The target is a 4-vinyl reductase (4VR) domain-containing protein from a Candidatus Firestonebacteria bacterium: MPADNSNIKGSCIKSVCEFVKADAGEQKWQQIIEKLPALDRAAFFGVILPSKWYPIESYFNLLREIEKQIGGAARPDLGIEIGKKIIADGLNSFYRMMMGILNTSWILTKAPSLWKMYFDKETLTILHVSDGRLEVKIDTPLDPPKMYCCAVMGGILQALESSGGRQCRGQEVKCRANHEACCEYHLTWQMK

The starting design is a 63-residue minibinder: SIDFDKLDDKELKKVSKKLIKNLKKLAKLDHPFSDHAAKMHKELKKAVKAGDNKAARRVIRKI

This is the structural model for those sequences.
Amino acid sequence: MPADNSNIKGSCIKSVCEFVKADAGEQKWQQIIEKLPALDRAAFFGVILPSKWYPIESYFNLLREIEKQIGGAARPDLGIEIGKKIIADGLNSFYRMMMGILNTSWILTKAPSLWKMYFDKETLTILHVSDGRLEVKIDTPLDPPKMYCCAVMGGILQALESSGGRQCRGQEVKCRANHEACCEYHLTWQMK
Amino acid sequence: SIDFDKLDDKELKKVSKKLIKNLKKLAKLDHPFSDHAAKMHKELKKAVKAGDNKAARRVIRKI
């Protein structure tokens, strides 16, 4: 039912494009795009529109190709770095325009609804929250690549950091890409 | 950073008017939060126009 129509916000793809160009250059971005299936190439060929919804499978294929061409064991934190960029790009401008209302209490309260701003068919469930600790579950309708799961962790870390968390750390304790039931993350930070 | 819960009614009105302007601007940008901003803009503008400070505080908490 909804798995075939799962979508991601174009701002995520635009941030990935900018990251790859900054990290490895414009030519490498073109080489990555050229290796995607034809439908996925068509989705990204023109201008990537931040507010448009794009098929999440196209995003997964993009991340698989990024891992293949510029990732691997030499870049163990690449997914985390990408996820941090995605969320920083969205939250930093929002923070400035909202006169600094973002804090860890706001992020923790809003996390499920913020998730829906980026993903229309995925859910984020808060399993546990306490001072300086967060446990979340992500339910994705399709099997993600490992880099996606790393980028989700990077995004959560960035949201905590942008909202005032210090020395934020995270661990993925269950991973759908390893054929477990969901993606589950445990995160800690120091209260400011 | 602004603690909106500590603002008196006069300061709340000034901040709310600035937030209304910024929410309208964000709603027009090609931004992942633009639809959320459009909704909050409509609600905050309505509360401020009515002079309903309690409603304005509720909207700000939802942003």

The site centres on a hydrophobic helical surface of the target, including L91, F94, M97, M98, L114, M117 and Y118. Beside it lie the target's M99 to N103 loop and a more polar edge around K9, S11 and S51. Every structure is computed, and each reported effect rests on how favorable a predicted interface looks, with nothing measured. Each mutant is built from the incumbent, the best binder design so far, and is compared with it.

The first mutant changes L to N at position 19, L to G at 26 and F to Y at 33. It is predicted to engage the target less strongly than the starting design. The original side chains all meet hydrophobic target residues: L19 touches M98 and M99, L26 touches F94, and F33 lies among L91, F94, L114, M117 and Y118. The mutant cannot be placed reliably, but lost nonpolar surface and a hydroxyl in oily surroundings are plausible costs.

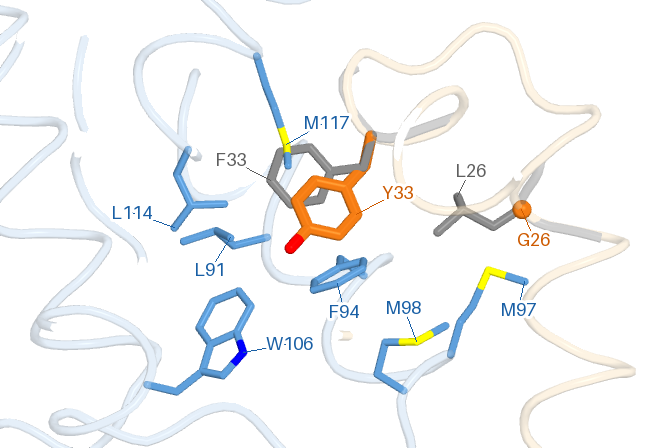
F to Y at 33 and L to G at 26 near target F94 and L114, laid onto the earlier pose, with old side chains gray, new ones orange and target residues blue. Each close-up shows one of several predicted models, with close polar atoms joined by dashes; the description keeps to bonds found in a majority of the models.

Next come I to R at position 2, K to M at 18 and L to I at 23. The predicted outcome is a loss of affinity, with no dependable binding mode. Binder I2 and K18 rest against target M99, and binder L23 against target M98. Arginine brings charge to a nonpolar contact, while isoleucine branches closer to the backbone than leucine; either could disturb the fit.

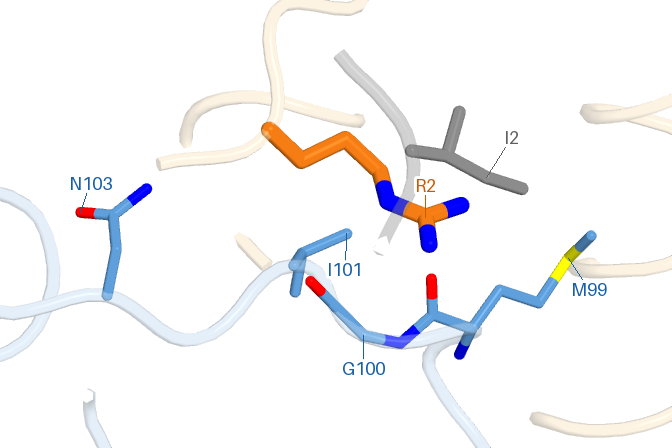
I to R at 2 near target M99 to I101, laid onto the earlier pose.

With L to R at position 26, R to I at 61 and I to L at 63, predicted affinity is diminished. Binder R61 only grazes target K110, whereas L26 and I63 both cover target F94. The new arrangement is uncertain, though arginine seems a poor replacement on that hydrophobic patch.

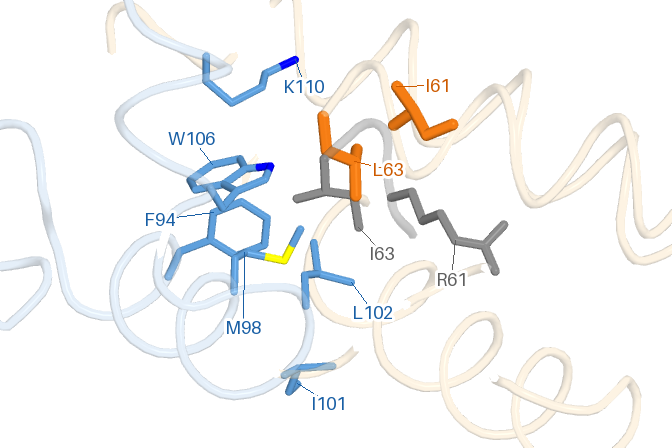
I to L at 63 and R to I at 61, with target F94, M98 and K110.

Carrying S to I at position 1, I to F at 2 and F to Y at 4, the modelled complex appears less stable than the incumbent's. The original residues lie along target M99, G100 and I101. All three grow and might crowd that loop, but no trustworthy structure shows which matters.

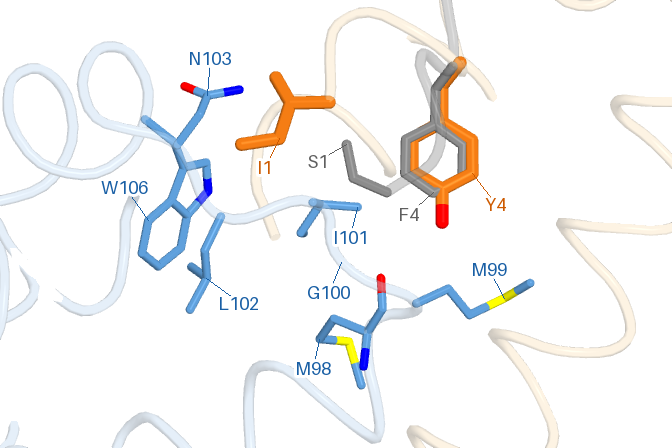
S to I at 1 and F to Y at 4 beside target G100 and I101, laid onto the earlier pose.

Another mutant combines D to E at position 30, M to K at 40 and V to A at 59. Its predicted grip is tighter, and it becomes the incumbent. Binder E30 keeps the aspartate's hydrogen bonds to target S51 and its contact with P50, but leaves L49. Binder A59, like the valine, makes no steady contact, and K40 sits near target K110, a like charge. Elsewhere, binder H36 gains target F94 while binder I63 loses target I101. These mixed changes do not clearly explain the gain.

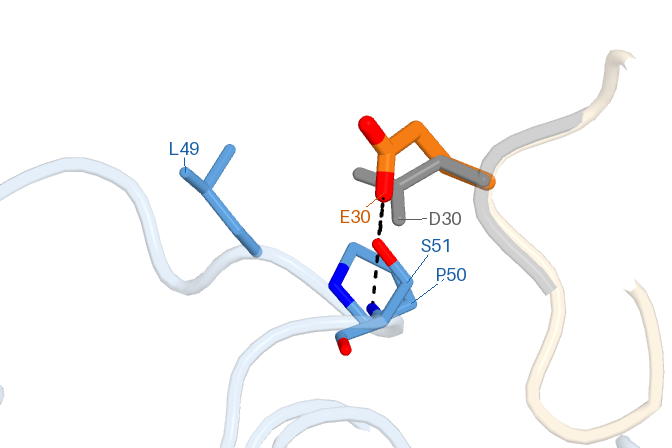
D to E at 30, with target L49, P50 and S51.

With I to T at position 2, E to M at 30 and P to E at 32, the design is predicted to be a far worse binder and finds no convincing placement. Methionine cannot reproduce the carboxylate's hydrogen bonds to target S51. Replacing proline also probably loosens the binder loop where it meets target K9, S11 and Y118.

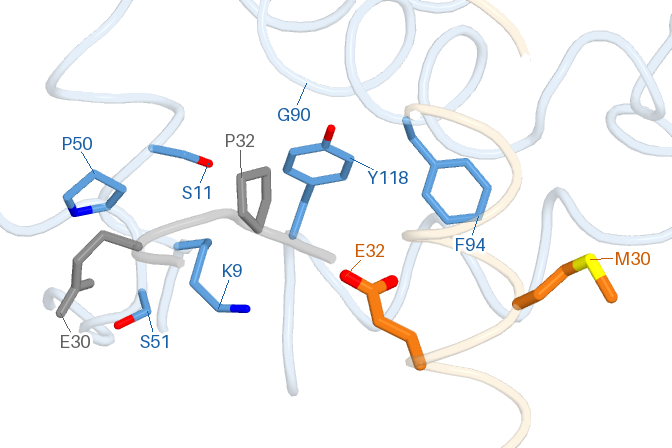
P to E at 32 and E to M at 30 near target S11 and S51, laid onto the earlier pose.

The mutant with S to T at position 1, V to M at 15 and L to I at 26 is predicted to engage the target more strongly, and all three substitutions carry forward. Binder T1 contacts target N103, where serine only brushed G100. The longer M15 settles against target M99, which valine scarcely reached. Binder I26 preserves the contacts with target F94 and M97. Better coverage of the target loop may account for the improvement.

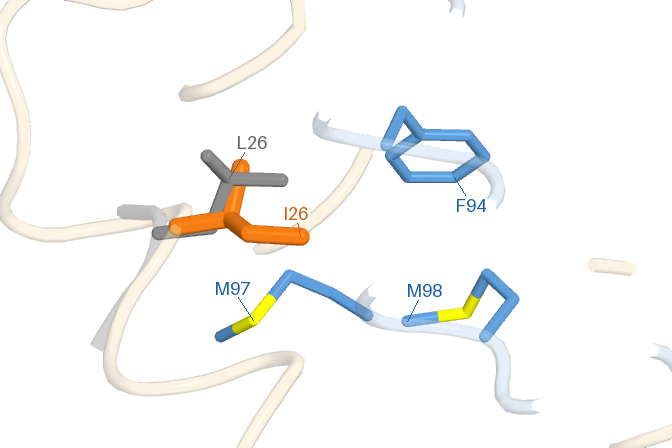
L to I at 26, with target F94, M97 and M98.

For P to M at position 32, F to Y at 33 and K to Y at 62, the prediction is a large loss of affinity, without a reliable structure. In the incumbent, P32 and F33 sit together against target Y118, and the backbone of binder K62 bonds to target K110. Tyrosine at 33 again accompanies a loss, suggesting that its hydrophobic pocket dislikes a hydroxyl, although the substitution is never tested alone.

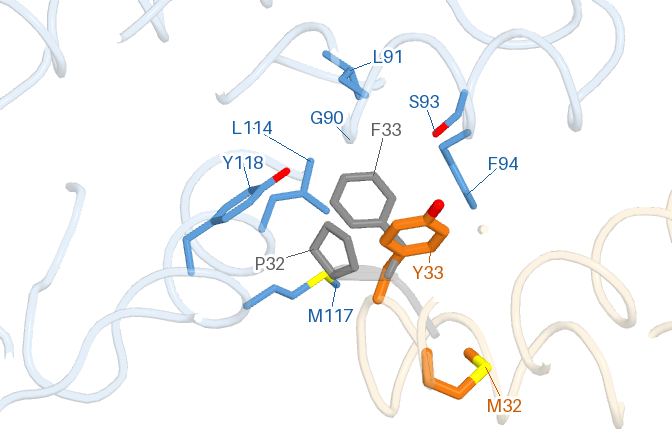
F to Y at 33 and P to M at 32 near target M117 and Y118, laid onto the earlier pose.

After K to E at position 25, I to T at 26 and K to G at 62, predicted affinity falls far below the incumbent's. Binder K25 and I26 both lean on target M97, and I26 also covers F94. The mutant's contacts are unresolved, but threonine offers less nonpolar surface, and glycine may fray the helix end that bonds to target K110.

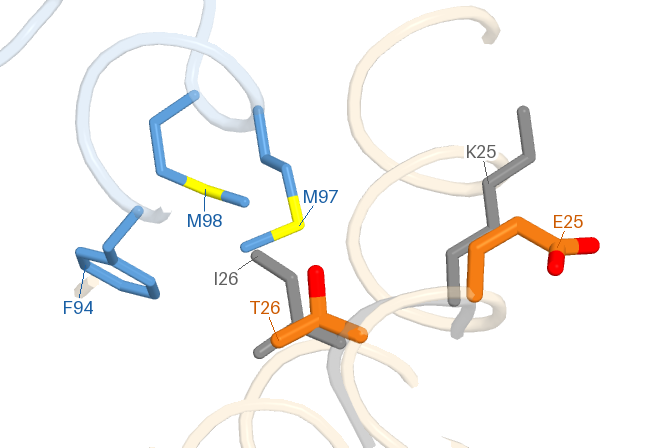
I to T at 26 and K to E at 25, with target F94 and M97.

Carrying T to S at position 1, I to L at 2 and I to Q at 63, the modelled complex appears much less stable, and its geometry is uncertain. Binder T1 and I2 contact target N103 and G100, respectively, and change only modestly. Glutamine is the likelier culprit, since it puts a polar amide where isoleucine covers target F94 and M98.

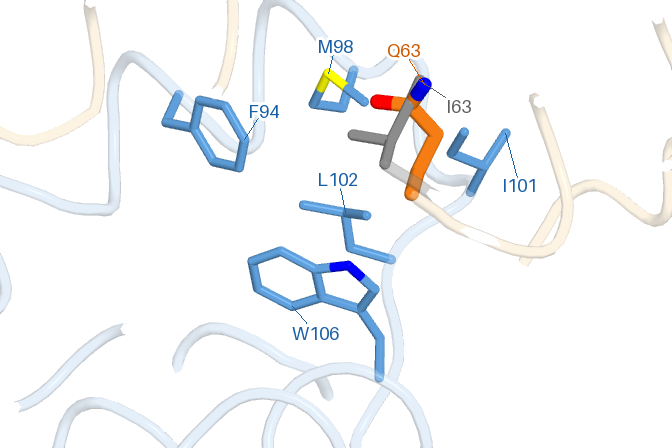
I to Q at 63, with target F94, M98 and L102.

The next mutant has N to E at position 22, L to E at 23 and I to K at 60. Its predicted grip is far looser, with no credible docked structure. Binder N22 hydrogen-bonds to the backbone of target M97, probably as a donor, a role that charged glutamate cannot fill. Charge also replaces binder L23 against target M98, and binder I60 at the fringe of target I101.

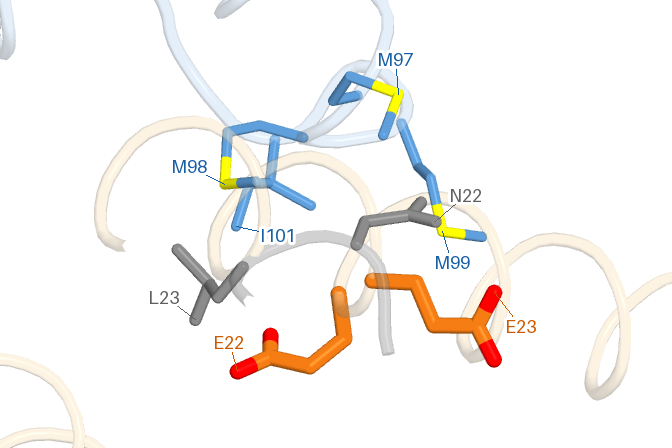
N to E at 22 and L to E at 23 near target M97 and M98, laid onto the earlier pose.

With K to E at position 18, L to Y at 19 and E to L at 30, the design is expected to be a much worse binder. Binder K18 and L19 both touch target M99, with L19 also reaching M98 and I101. No dependable model emerges, but tyrosine may be too bulky there, and leucine cannot supply the side-chain bonds to target S51.

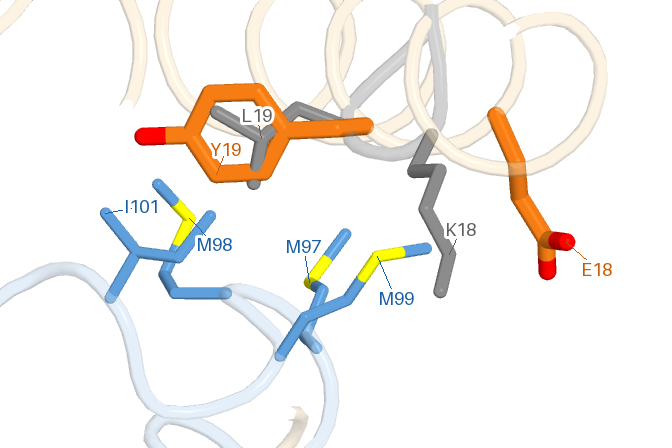
L to Y at 19 and K to E at 18, with target M98, M99 and I101.

The mutant with L to E at position 19, I to Q at 26 and E to H at 30 is predicted to engage the target far less strongly, and its placement is unclear. Two side chains facing the target's methionines turn polar, which probably makes them costly to bury. Histidine can hydrogen-bond, but may not match the carboxylate's fit at target S51.

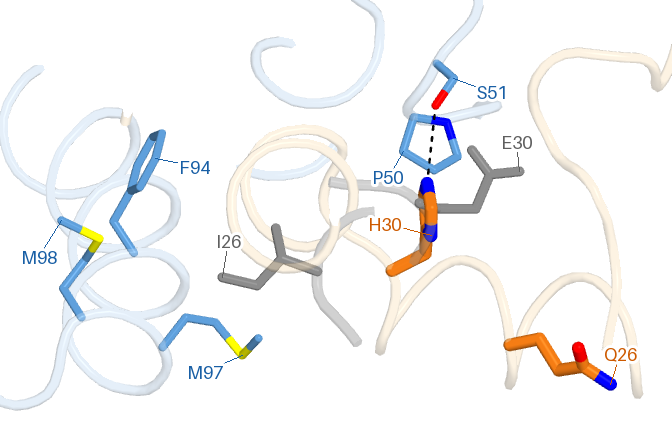
E to H at 30 and I to Q at 26, with target S51, F94 and M97.

For L to A at position 23, E to P at 30 and P to Q at 32, the predicted outcome is a steep loss of affinity. Alanine likely falls short of target M98, and proline has no polar side chain for target S51. Shifting the proline may also reshape the binder loop that meets target S11 and Y118, though the structure is too uncertain to tell.

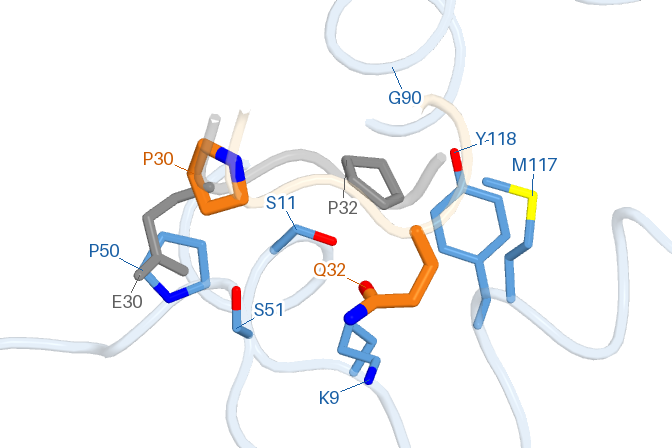
P to Q at 32 and E to P at 30, with target S11, S51 and Y118.

With F to Y at position 4, L to A at 19 and V to A at 48, predicted affinity improves, giving a new incumbent. Binder F4 had drifted out of steady contact, whereas Y4 hydrogen-bonds to the backbone of target I101. Binder A19 keeps target I101 but releases M98 and M99, and position 48 stays off the interface. Binder I2 gains target I101 and N103 and trades its backbone bond from G100 to N103, while binder T1 and M15 lose their contacts. A small side chain at 19 may let the target loop settle differently. Tyrosine at 4 also appeared in a losing mutant, so its value may depend on its neighbours.

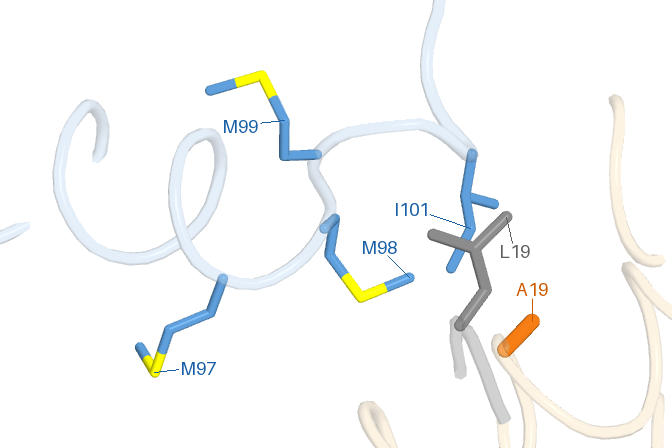
L to A at 19, with target M98, M99 and I101.

Carrying K to N at position 28, L to I at 29 and K to E at 39, the modelled complex appears about as stable as the incumbent's, which stays. Positions 28 and 39 have no steady target contact before or after. Binder I29 gives up leucine's contact with target M97, suggesting that this peripheral contact contributes little.

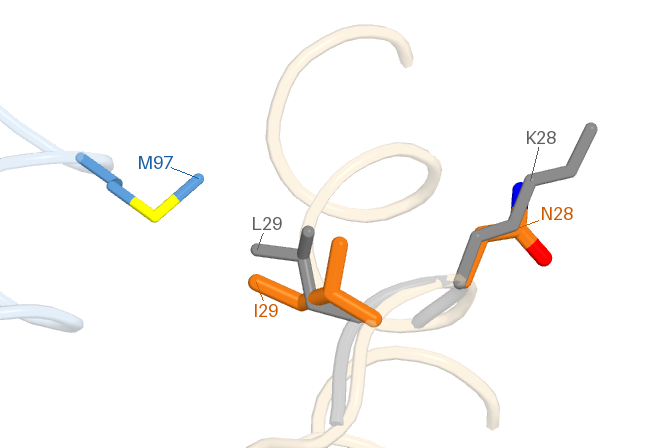
L to I at 29 and K to N at 28, with target M97.

The best design is predicted to bind far better than the start, through a confidently modelled interface. It carries T1, Y4, M15, A19, I26, E30, K40, A48 and A59: TIDYDKLDDKELKKMSKKAIKNLKKIAKLEHPFSDHAAKKHKELKKAAKAGDNKAARRAIRKI

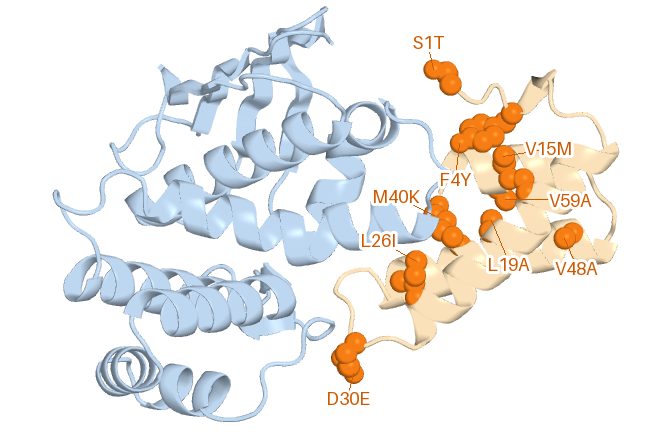
The final complex, with the target pale blue, the binder pale orange and side chains that differ from the start as orange spheres.

Because substitutions come in groups, the lessons for individual positions are inferences. The predictions favor a binder that covers target F94 and M98 with aliphatic side chains at 23, 26 and 63, and places phenylalanine at 33 among target L91, F94, L114, M117 and Y118. Around that core, they favor proline at binder position 32, a carboxylate at 30 for target S51, and asparagine at 22 for the backbone of target M97. Binder H31 and H36 flank target F94 and remain untested. Along the target's I101 loop, the favored combination is isoleucine at 2, tyrosine at 4 and alanine at 19. The predictions disfavor polar or charged side chains at binder positions 19, 23, 26 and 63, a hydroxyl at 33, and loss of either the carboxylate at 30 or the proline at 32.